Mutations in an antibody Fv modelled against a Micrococcaceae short subunit dehydrogenase

The starting design was an antibody Fv that sat mainly against one helix of a short subunit dehydrogenase from Micrococcaceae. All structures and binding changes described here were computed, and none was observed in an experiment.

Target sequence: MTTIALIGAGRGLGAAVARRFGREGFNLALISRSQERVDAFAEELNAEGFTAKGFQANVRDTRSLTEALDKAVQELDPSRS

Starting design: VH: QVQLVQSGAEVKKPGSSVKVSCKASGGPIKKQIISWVRQAPGQGLEWMGWIIVKFGTTNYAQKFQGRVIITADESSNTAYMELNSLKSEDTAVYYCAKIRVEKSERPGGGYQLFIDIWGQGTMVTVSS VL: DIVLTQTPLSLPVSLGDQASISCRSSQSLLNGNGNNYLHWYLQKPGQSPKLLIYKVSTRASGVPDRFSGSGSGTDFTLKISRVEAEDLGVYFCSQAMPGRPITFGAGTKLELK

Modelled complex:
Amino acid sequence: MTTIALIGAGRGLGAAVARRFGREGFNLALISRSQERVDAFAEELNAEGFTAKGFQANVRDTRSLTEALDKAVQELDPSRS
Amino acid sequence: QVQLVQSGAEVKKPGSSVKVSCKASGGPIKKQIISWVRQAPGQGLEWMGWIIVKFGTTNYAQKFQGRVIITADESSNTAYMELNSLKSEDTAVYYCAKIRVEKSERPGGGYQLFIDIWGQGTMVTVSS
Amino acid sequence: DIVLTQTPLSLPVSLGDQASISCRSSQSLLNGNGNNYLHWYLQKPGQSPKLLIYKVSTRASGVPDRFSGSGSGTDFTLKISRVEAEDLGVYFCSQAMPGRPITFGAGTKLELK
């Protein structure tokens, strides 16, 4: 039910944080500039049994980031949207 | 449907290592998550670890961390489990097993991973 | 690690009896996503374990409807409505919580009286 957004998380950086929150039952919204990289990491986490999805954003652009966060809420926690 | 065939029984001395193979047929091992589980004679099941072959990601049970190495070779379609520094307590049947990945029908329901298909088992005996 | 406690460890029956096996978890297996991560395996004599029931209550392919699973959170039950000779063996519950080591119960041996 609860989703955490992890900005800049990838297979190397922040991976332990993602897995730690996933273990606690959080849905994982992975946000990065690279849709390809964040999709690959989400696929890896889902293969481990977590609930993860990748969202592209220019993390230095507030509008782009806000749109990505809105998509994450809709897709990972539709009961709240 | 993927099938798993394991290498034959082994007799080992304490302090040595064993490497058990697990050959997949009916599908590429690259798409699989291969788990290893052991069973001492007359005892229950003990999960040792797994490998997500596509990503090379391994997870080991704490008891085996530092002694177990799980690998896969895509070219031979084979997974391996190596157990080092063998003790008599390591005498067991060693199983490889395929994980089934089930996606929930509900949005945000995630996935469940559980052991589905088991190999035939490999007896490893550790004695002087 | 999550500990699973099965009761009873030995279950003597006559053919045709109803059988009930309990599995209790040291931590809730009900995740925030509404899933219970509890599965059952049967190991017949001289064989590898085989998947019997997954996701608490879903029978694996080829498993007869006399097998049923139920429960949530920390308490789970496997029932056999009428035991047949092919049902004899050792039953294991197993949990596979995300990001955690897989663990098994100690097993329940279903055997003839």
């Amino acid at each position: 039910m609860t989703t955490i957004a992890l900005i800049g998380a990838g297979r190397g950086l922040g991976a332990a944080v993602a897995r730690r929150f996933g273990r606690e039952g959080f849905n994982l919204a992975l946000i990065s500039r690279s849709q390809e990289r964040v999709d690959a990491f989400a696929e890896e986490l889902n293969a481990e049994g977590f609930t993860a999805k990748g969202f592209q954003a220019n993390v230095r652009d507030t509008r782009s980031l806000t749109e990505a966060l809105d998509k994450a809420v809709q897709e990972l926690d539709p009961s709240r949207s | 449907q993927v099938q798993l065939v394991q290498s034959g029984a082994e007799v080992k001395k304490p302090g040595s290592s064993v490497k058990v193979s697990c050959k997949a047929s009916g599908g590429p091992i690259k798409k699989q998550i291969i788990s290893w589980v052991r069973q001492a004679p007359g005892q229950g099941l003990e999960w040792m670890g797994w490998i997500i072959v596509k990503f090379g990601t391994t997870n080991y049970a704490q008891k085996f961390q530092g002694r177990v190495i799980i690998t896969a070779d895509e070219s031979s379609n084979t997974a391996y489990m190596e157990l080092n520094s063998l003790k008599s307590e390591d005498t067991a049947v060693y199983y490889c097993a395929k994980i089934r990945v089930e996606k929930s029908e509900r949005p945000g329901g995630g996935y469940q991973l559980f052991i589905d298909i088991w190999g035939q088992g490999t007896m490893v005996t550790v004695s002087s | 690690d999550i500990v699973l406690t099965q009761t009873p460890l030995s279950l003597p029956v006559s053919l045709g009896d109803q059988a009930s096996i309990s599995c209790r978890s040291s931590q809730s297996l009900l995740n925030g996503n509404g899933n219970n991560y509890l599965h059952w395996y049967l190991q017949k004599p001289g064989q590898s374990p085989k998947l019997l029931i997954y996701k608490v209550s879903t029978r694996a392919s080829g498993v007869p409807d006399r097998f049923s699973g139920s429960g949530s959170g920390t308490d789970f039950t496997l029932k056999i409505s009428r035991v047949e000779a092919e049902d004899l063996g050792v039953y294991f519950c197993s949990q596979a919580m995300p990001g955690r080591p897989i663990t098994f119960g100690a097993g329940t041996k279903l055997e003839l009286k």

Residues are numbered sequentially along each chain. Binder residues are marked heavy or light, and all others belong to the target.

Heavy I33, W50 and I52 lay against A47 and E48 at the end of the helix. Heavy K54 formed a salt bridge with E43, heavy F55 rested on E43 and E44, and heavy T57 hydrogen-bonded to E44. In CDR-H3, heavy Y111 touched N46, heavy L113 covered A47 through G49, and heavy P107 reached P78 in the target's tail. Light P98 met the loop at G49 and F50. Each mutant was compared with its parent, the best design up to that point.

Heavy W50->R + I52->L improved predicted binding. In CDR-H2, the tryptophan had packed against E48, which the arginine only grazed, while the leucine kept the isoleucine's contacts with A47 and E48. Light R100 gained a hydrogen bond to the R23 backbone. A positive charge may suit this acidic helix, but neither mutation was tested alone. This mutant became the parent.

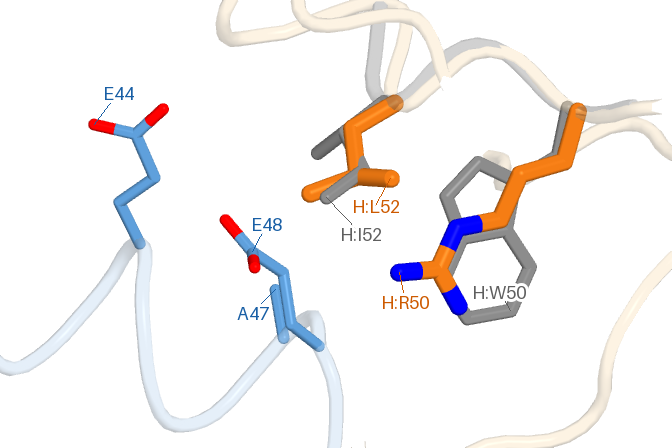
Heavy W50->R and I52->L beside E44, A47 and E48, with old side chains in gray, new ones in orange and target residues in blue. Only one of the repeated predictions is pictured each time, with dashes for its possible hydrogen bonds; the discussion ignores those that don't recur across predictions.

Heavy G56->D left computed binding essentially unchanged. Neither residue made lasting contact with the target from this CDR-H2 position, which probably explains the tolerance. The parent was kept.

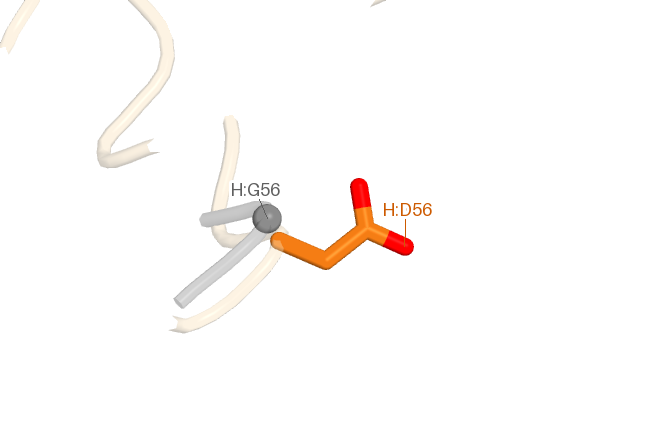
Heavy G56->D, with no target residue near enough to be drawn.

With heavy G108->P + G109->R, the modelled interaction got stronger. Both CDR-H3 glycines had merely brushed the target. The proline made no steady contact, and the arginine lightly touched E75 and P78, while light G99 gained a backbone hydrogen bond with E48. Replacing flexible glycines may have steadied the loop, though the contacts offer little explanation. Both mutations were carried forward.

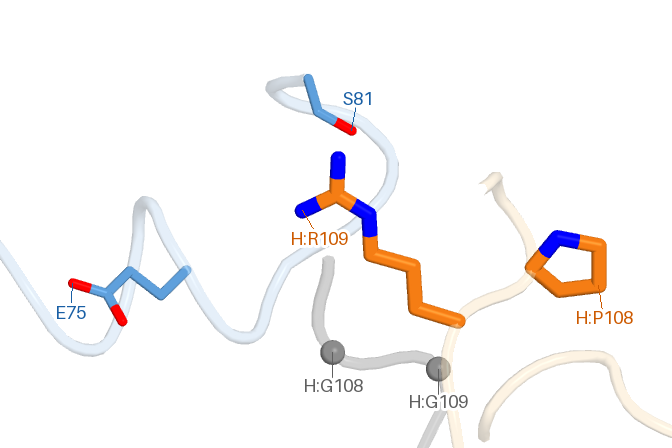
Heavy G108->P and G109->R near E75 and S81, with the old binder laid onto the new pose.

Predicted affinity was lower for heavy Y111->Q + light R100->W. The glutamine kept a hydrogen bond to N46 and added backbone bonds to N46 and F50, but lacked the ring's packing on N46 and G49. The tryptophan, in CDR-L3, left the arginine's contacts with R23 and lay against E48. Heavy R50 gained a salt bridge to E48, while heavy T57 lost its bond to E44. The new polar contacts apparently did not repay the losses, and the pair was dropped.

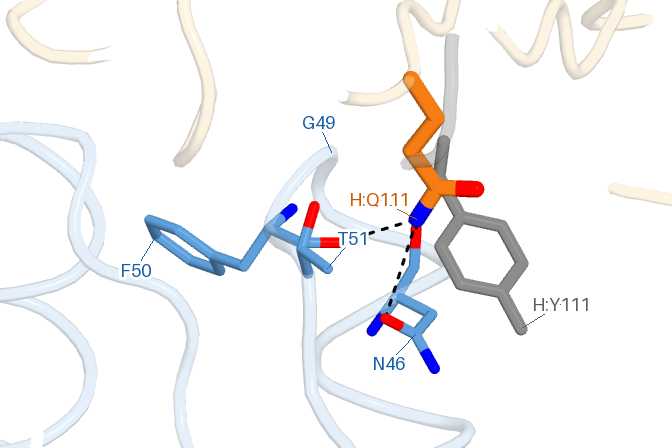
Heavy Y111->Q with N46, G49, F50 and T51.

Heavy T57->N made no appreciable difference to predicted binding. A hydrogen bond to E44 gave way to one with E48, seemingly an even trade between neighbouring glutamates. The threonine stayed.

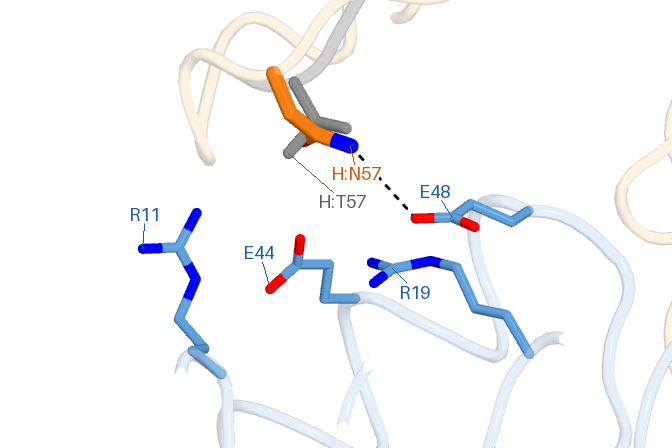
Heavy T57->N among R11, R19, E44 and E48.

Computed binding went down with heavy L52->Y + L113->F. The tyrosine hydrogen-bonded to E43 and packed on E44 and A47, giving up the leucine's contact with E48. The phenylalanine touched only E48, whereas heavy L113 had spanned A47 through G49. Rigid rings may fit the end of the helix less well than leucines do, and neither was kept.

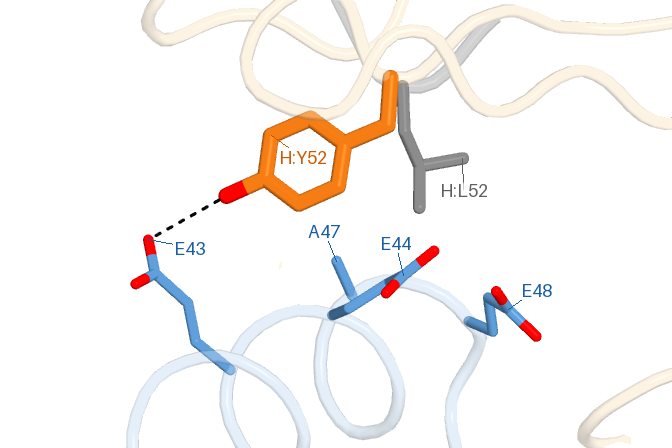
Heavy L52->Y beside E43, E44, A47 and E48.

Heavy R50->L + L52->Y weakened the modelled interaction. The leucine lost the arginine's slight contact with E48, while the tyrosine packed on A47 and E48 as its predecessor had. Heavy I33 came away from A47, and the hydrogen bonds from heavy T57 to E44 and light G99 to E48 disappeared. Tyrosine had now featured in two setbacks, but never alone, so its share was uncertain. The parent stood.

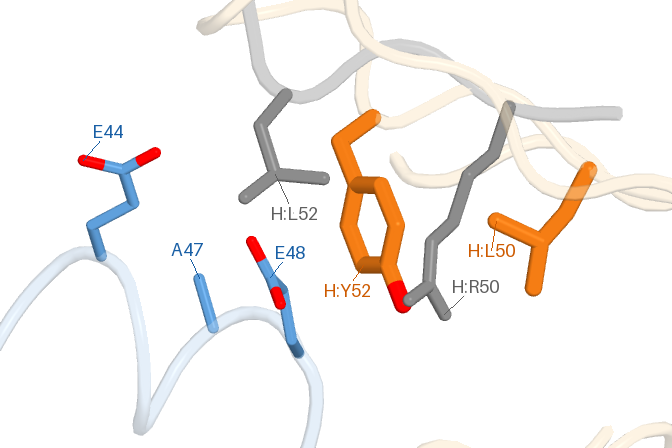
Heavy R50->L and L52->Y near E44, A47 and E48.

Heavy P107->A + Y111->D reduced predicted binding. The proline had no steady contact in this parent, and the alanine only skimmed P78. The aspartate barely reached G49, losing the tyrosine's packing and its hydrogen bond to N46. A short, negative side chain was plausibly a poor substitute beside an acidic helix, although the loop may also have missed its proline. Both mutations were discarded.

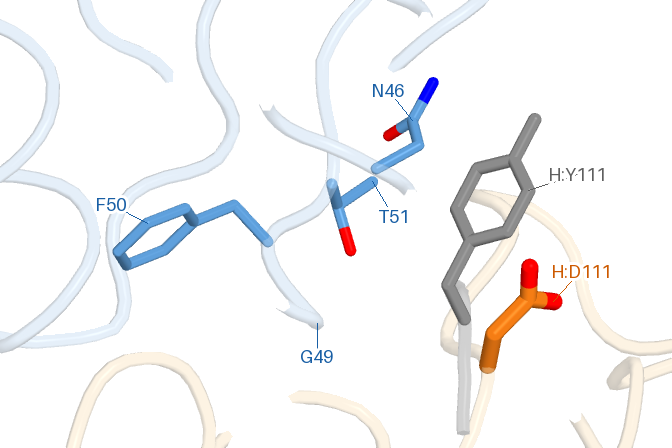
Heavy Y111->D with N46, G49, F50 and T51.

Predicted affinity was much lower after heavy L113->Q + light G99->R. In the parent, the leucine covered A47 through G49 and the glycine made a backbone hydrogen bond with E48. The mutant could not be placed on the target with confidence, so its contacts were unknown. Lost hydrophobic packing or crowding at the glycine site could have been responsible. It was set aside.

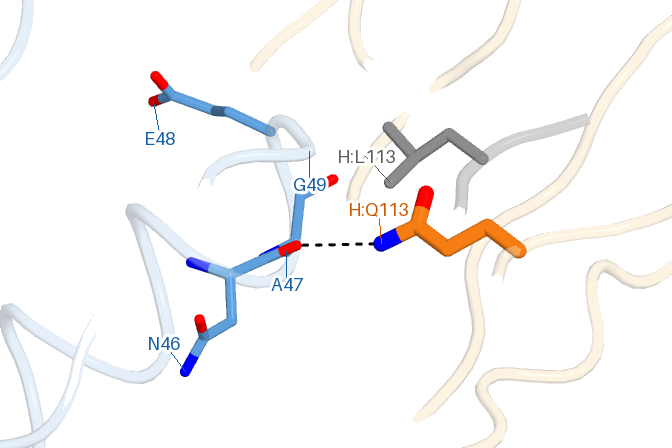
Heavy L113->Q near N46, A47, E48 and G49.

Heavy V101->E sent computed binding down. This CDR-H3 valine had lightly touched N46 and A47, whereas the glutamate found no steady partner, and heavy T57 lost its bond to E44. Another negative charge was probably unwelcome near this helix. The valine was retained.

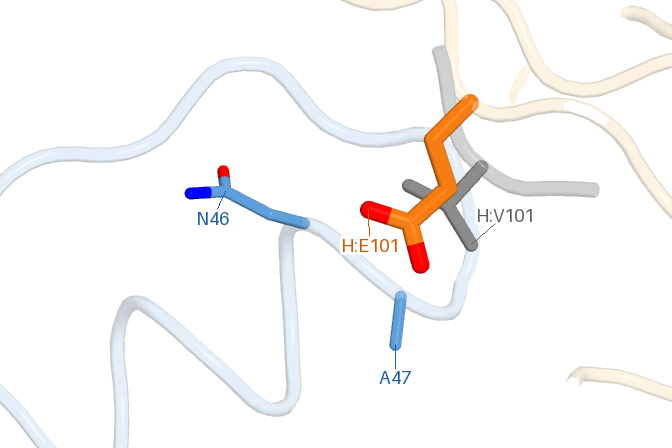
Heavy V101->E beside N46 and A47.

The modelled interaction got stronger with heavy F55->M. The phenylalanine had packed on E43 and E44 and made a backbone hydrogen bond to R11, while the methionine lay against A40 instead. Heavy R50 now packed on A47 and hydrogen-bonded to its backbone, and heavy L52 shifted from E48 to E43, although heavy T57 lost its bond to E44. The flexible side chain may have let CDR-H2 settle better along the helix. This became the parent.

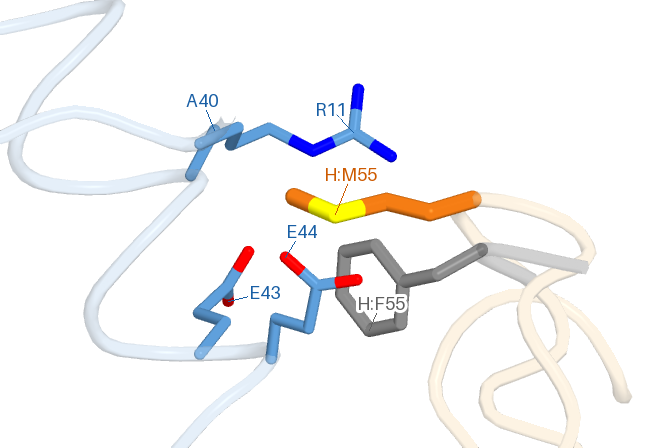
Heavy F55->M with R11, A40, E43 and E44.

Heavy V101->L raised predicted affinity. Both the valine, in this parent, and the leucine packed against N46, and heavy R109 gained a hydrogen bond to the D77 backbone. The longer hydrophobic side chain may have filled the space better and supported the rest of CDR-H3. The leucine was carried forward.

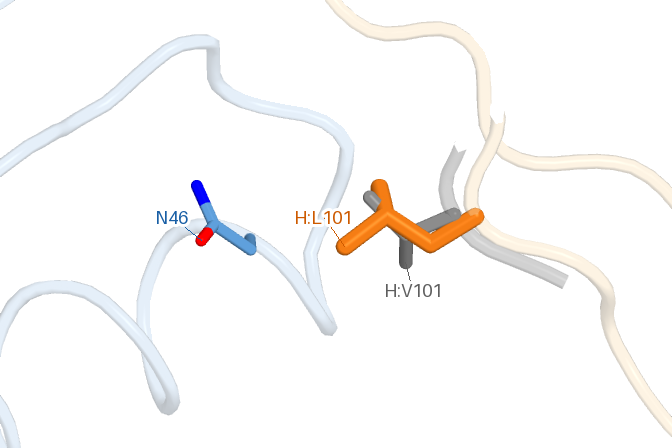
Heavy V101->L next to N46.

Computed binding fell sharply for heavy L113->R + light G32->D. The arginine hydrogen-bonded to the E48 backbone and packed on E48 and G49, but gave up the leucine's contact with A47. The aspartate, in CDR-L1, only grazed the target, including the like-charged E24. Heavy R50 lost its bond to A47, and heavy K53's counterpart on the target was not involved; rather, heavy K103 came close to the target's K53, another like charge. Disturbed packing and repulsion may both have contributed, and the parent was kept.

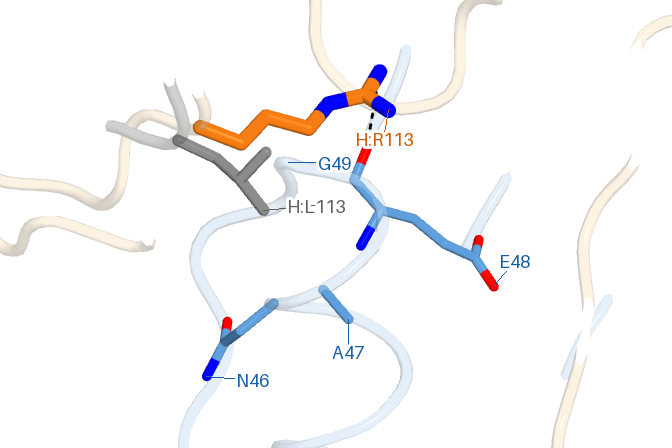
Heavy L113->R near N46, A47, E48 and G49.

Heavy T57->R + L101->I greatly reduced predicted binding. Where the threonine had hardly touched the target, the arginine formed salt bridges with E44 and E48, but it also approached the positive R19. The isoleucine lost the leucine's contact with N46, and heavy K54 and M55 lost packing along the helix. The salt bridges seemingly could not offset this poorer fit, and neither mutation was adopted.

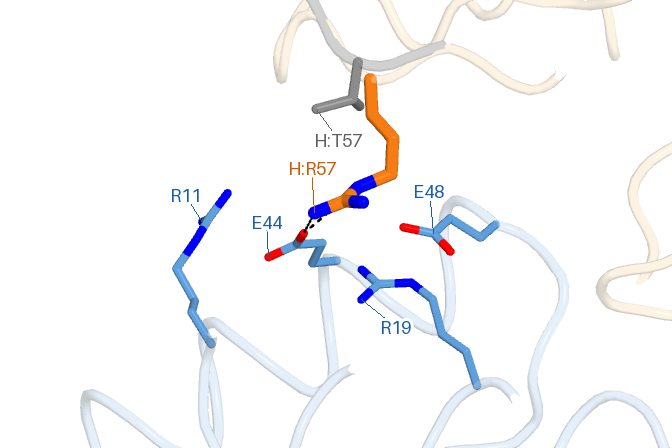
Heavy T57->R among R11, R19, E44 and E48, with the old binder laid onto the new pose.

The modelled interaction got much weaker with heavy R109->P. By this stage the arginine lay along the target's tail, hydrogen-bonding to the backbone of D77, P78 and R80. Proline, with neither a backbone NH nor a polar side chain, lost those bonds, though it kept a backbone bond to N27 and packed on L76 and P78. Light N31 and N33 also lost their contacts with G25. The arginine, evidently an anchor for the tail, stayed.

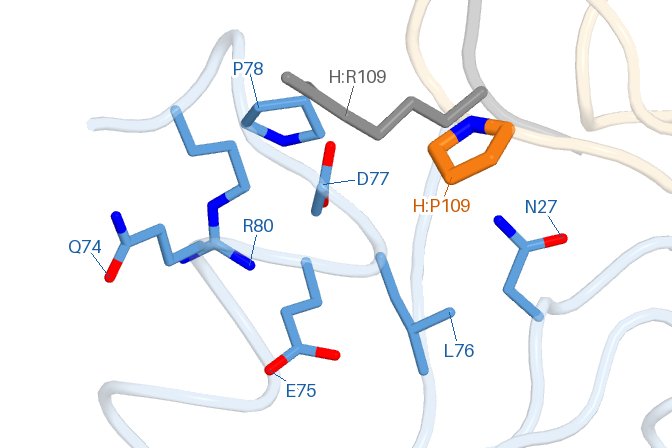
Heavy R109->P with N27 and the stretch from Q74 to R80.

The best design overall carried heavy W50->R + I52->L + F55->M + V101->L + G108->P + G109->R, with the light chain unaltered. Its interface was modelled with confidence, and its predicted binding was greatly improved over the start.

Final design: VH: QVQLVQSGAEVKKPGSSVKVSCKASGGPIKKQIISWVRQAPGQGLEWMGRILVKMGTTNYAQKFQGRVIITADESSNTAYMELNSLKSEDTAVYYCAKIRLEKSERPPRGYQLFIDIWGQGTMVTVSS VL: DIVLTQTPLSLPVSLGDQASISCRSSQSLLNGNGNNYLHWYLQKPGQSPKLLIYKVSTRASGVPDRFSGSGSGTDFTLKISRVEAEDLGVYFCSQAMPGRPITFGAGTKLELK

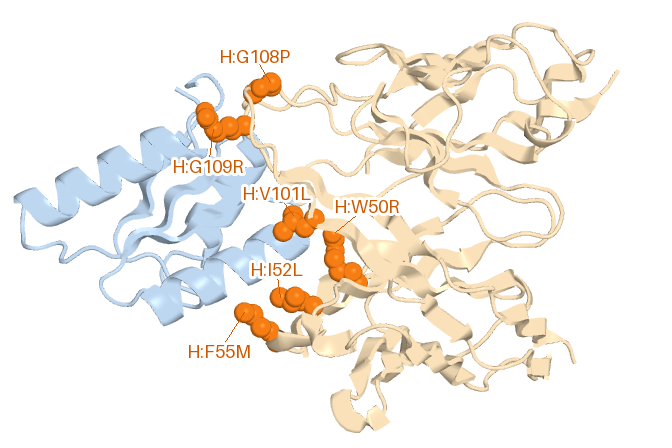
The whole final complex, with the target in pale blue, the binder in pale orange and side chains that differ from the start as orange spheres.

The predictions favored a binder that covered the helix from A40 to G49 with aliphatic side chains and held the tail with hydrogen bonds. Single mutations gave the clearest support to methionine at heavy 55 against A40, leucine at heavy 101 against N46, and arginine at heavy 109 along D77 to R80. Paired mutations suggested keeping heavy R50, L52 and L113 around A47, heavy Y111 at N46, and light G99 at the E48 backbone. Heavy K54 supplied a salt bridge to E43, while heavy 56 and 57 tolerated the small polar replacements tried. The predictions argued against glutamate at heavy 101 and proline at heavy 109 and, less directly, against replacing the leucines around A47 with rings or polar groups. New salt bridges did not rescue modelled binding when packing on the helix was lost.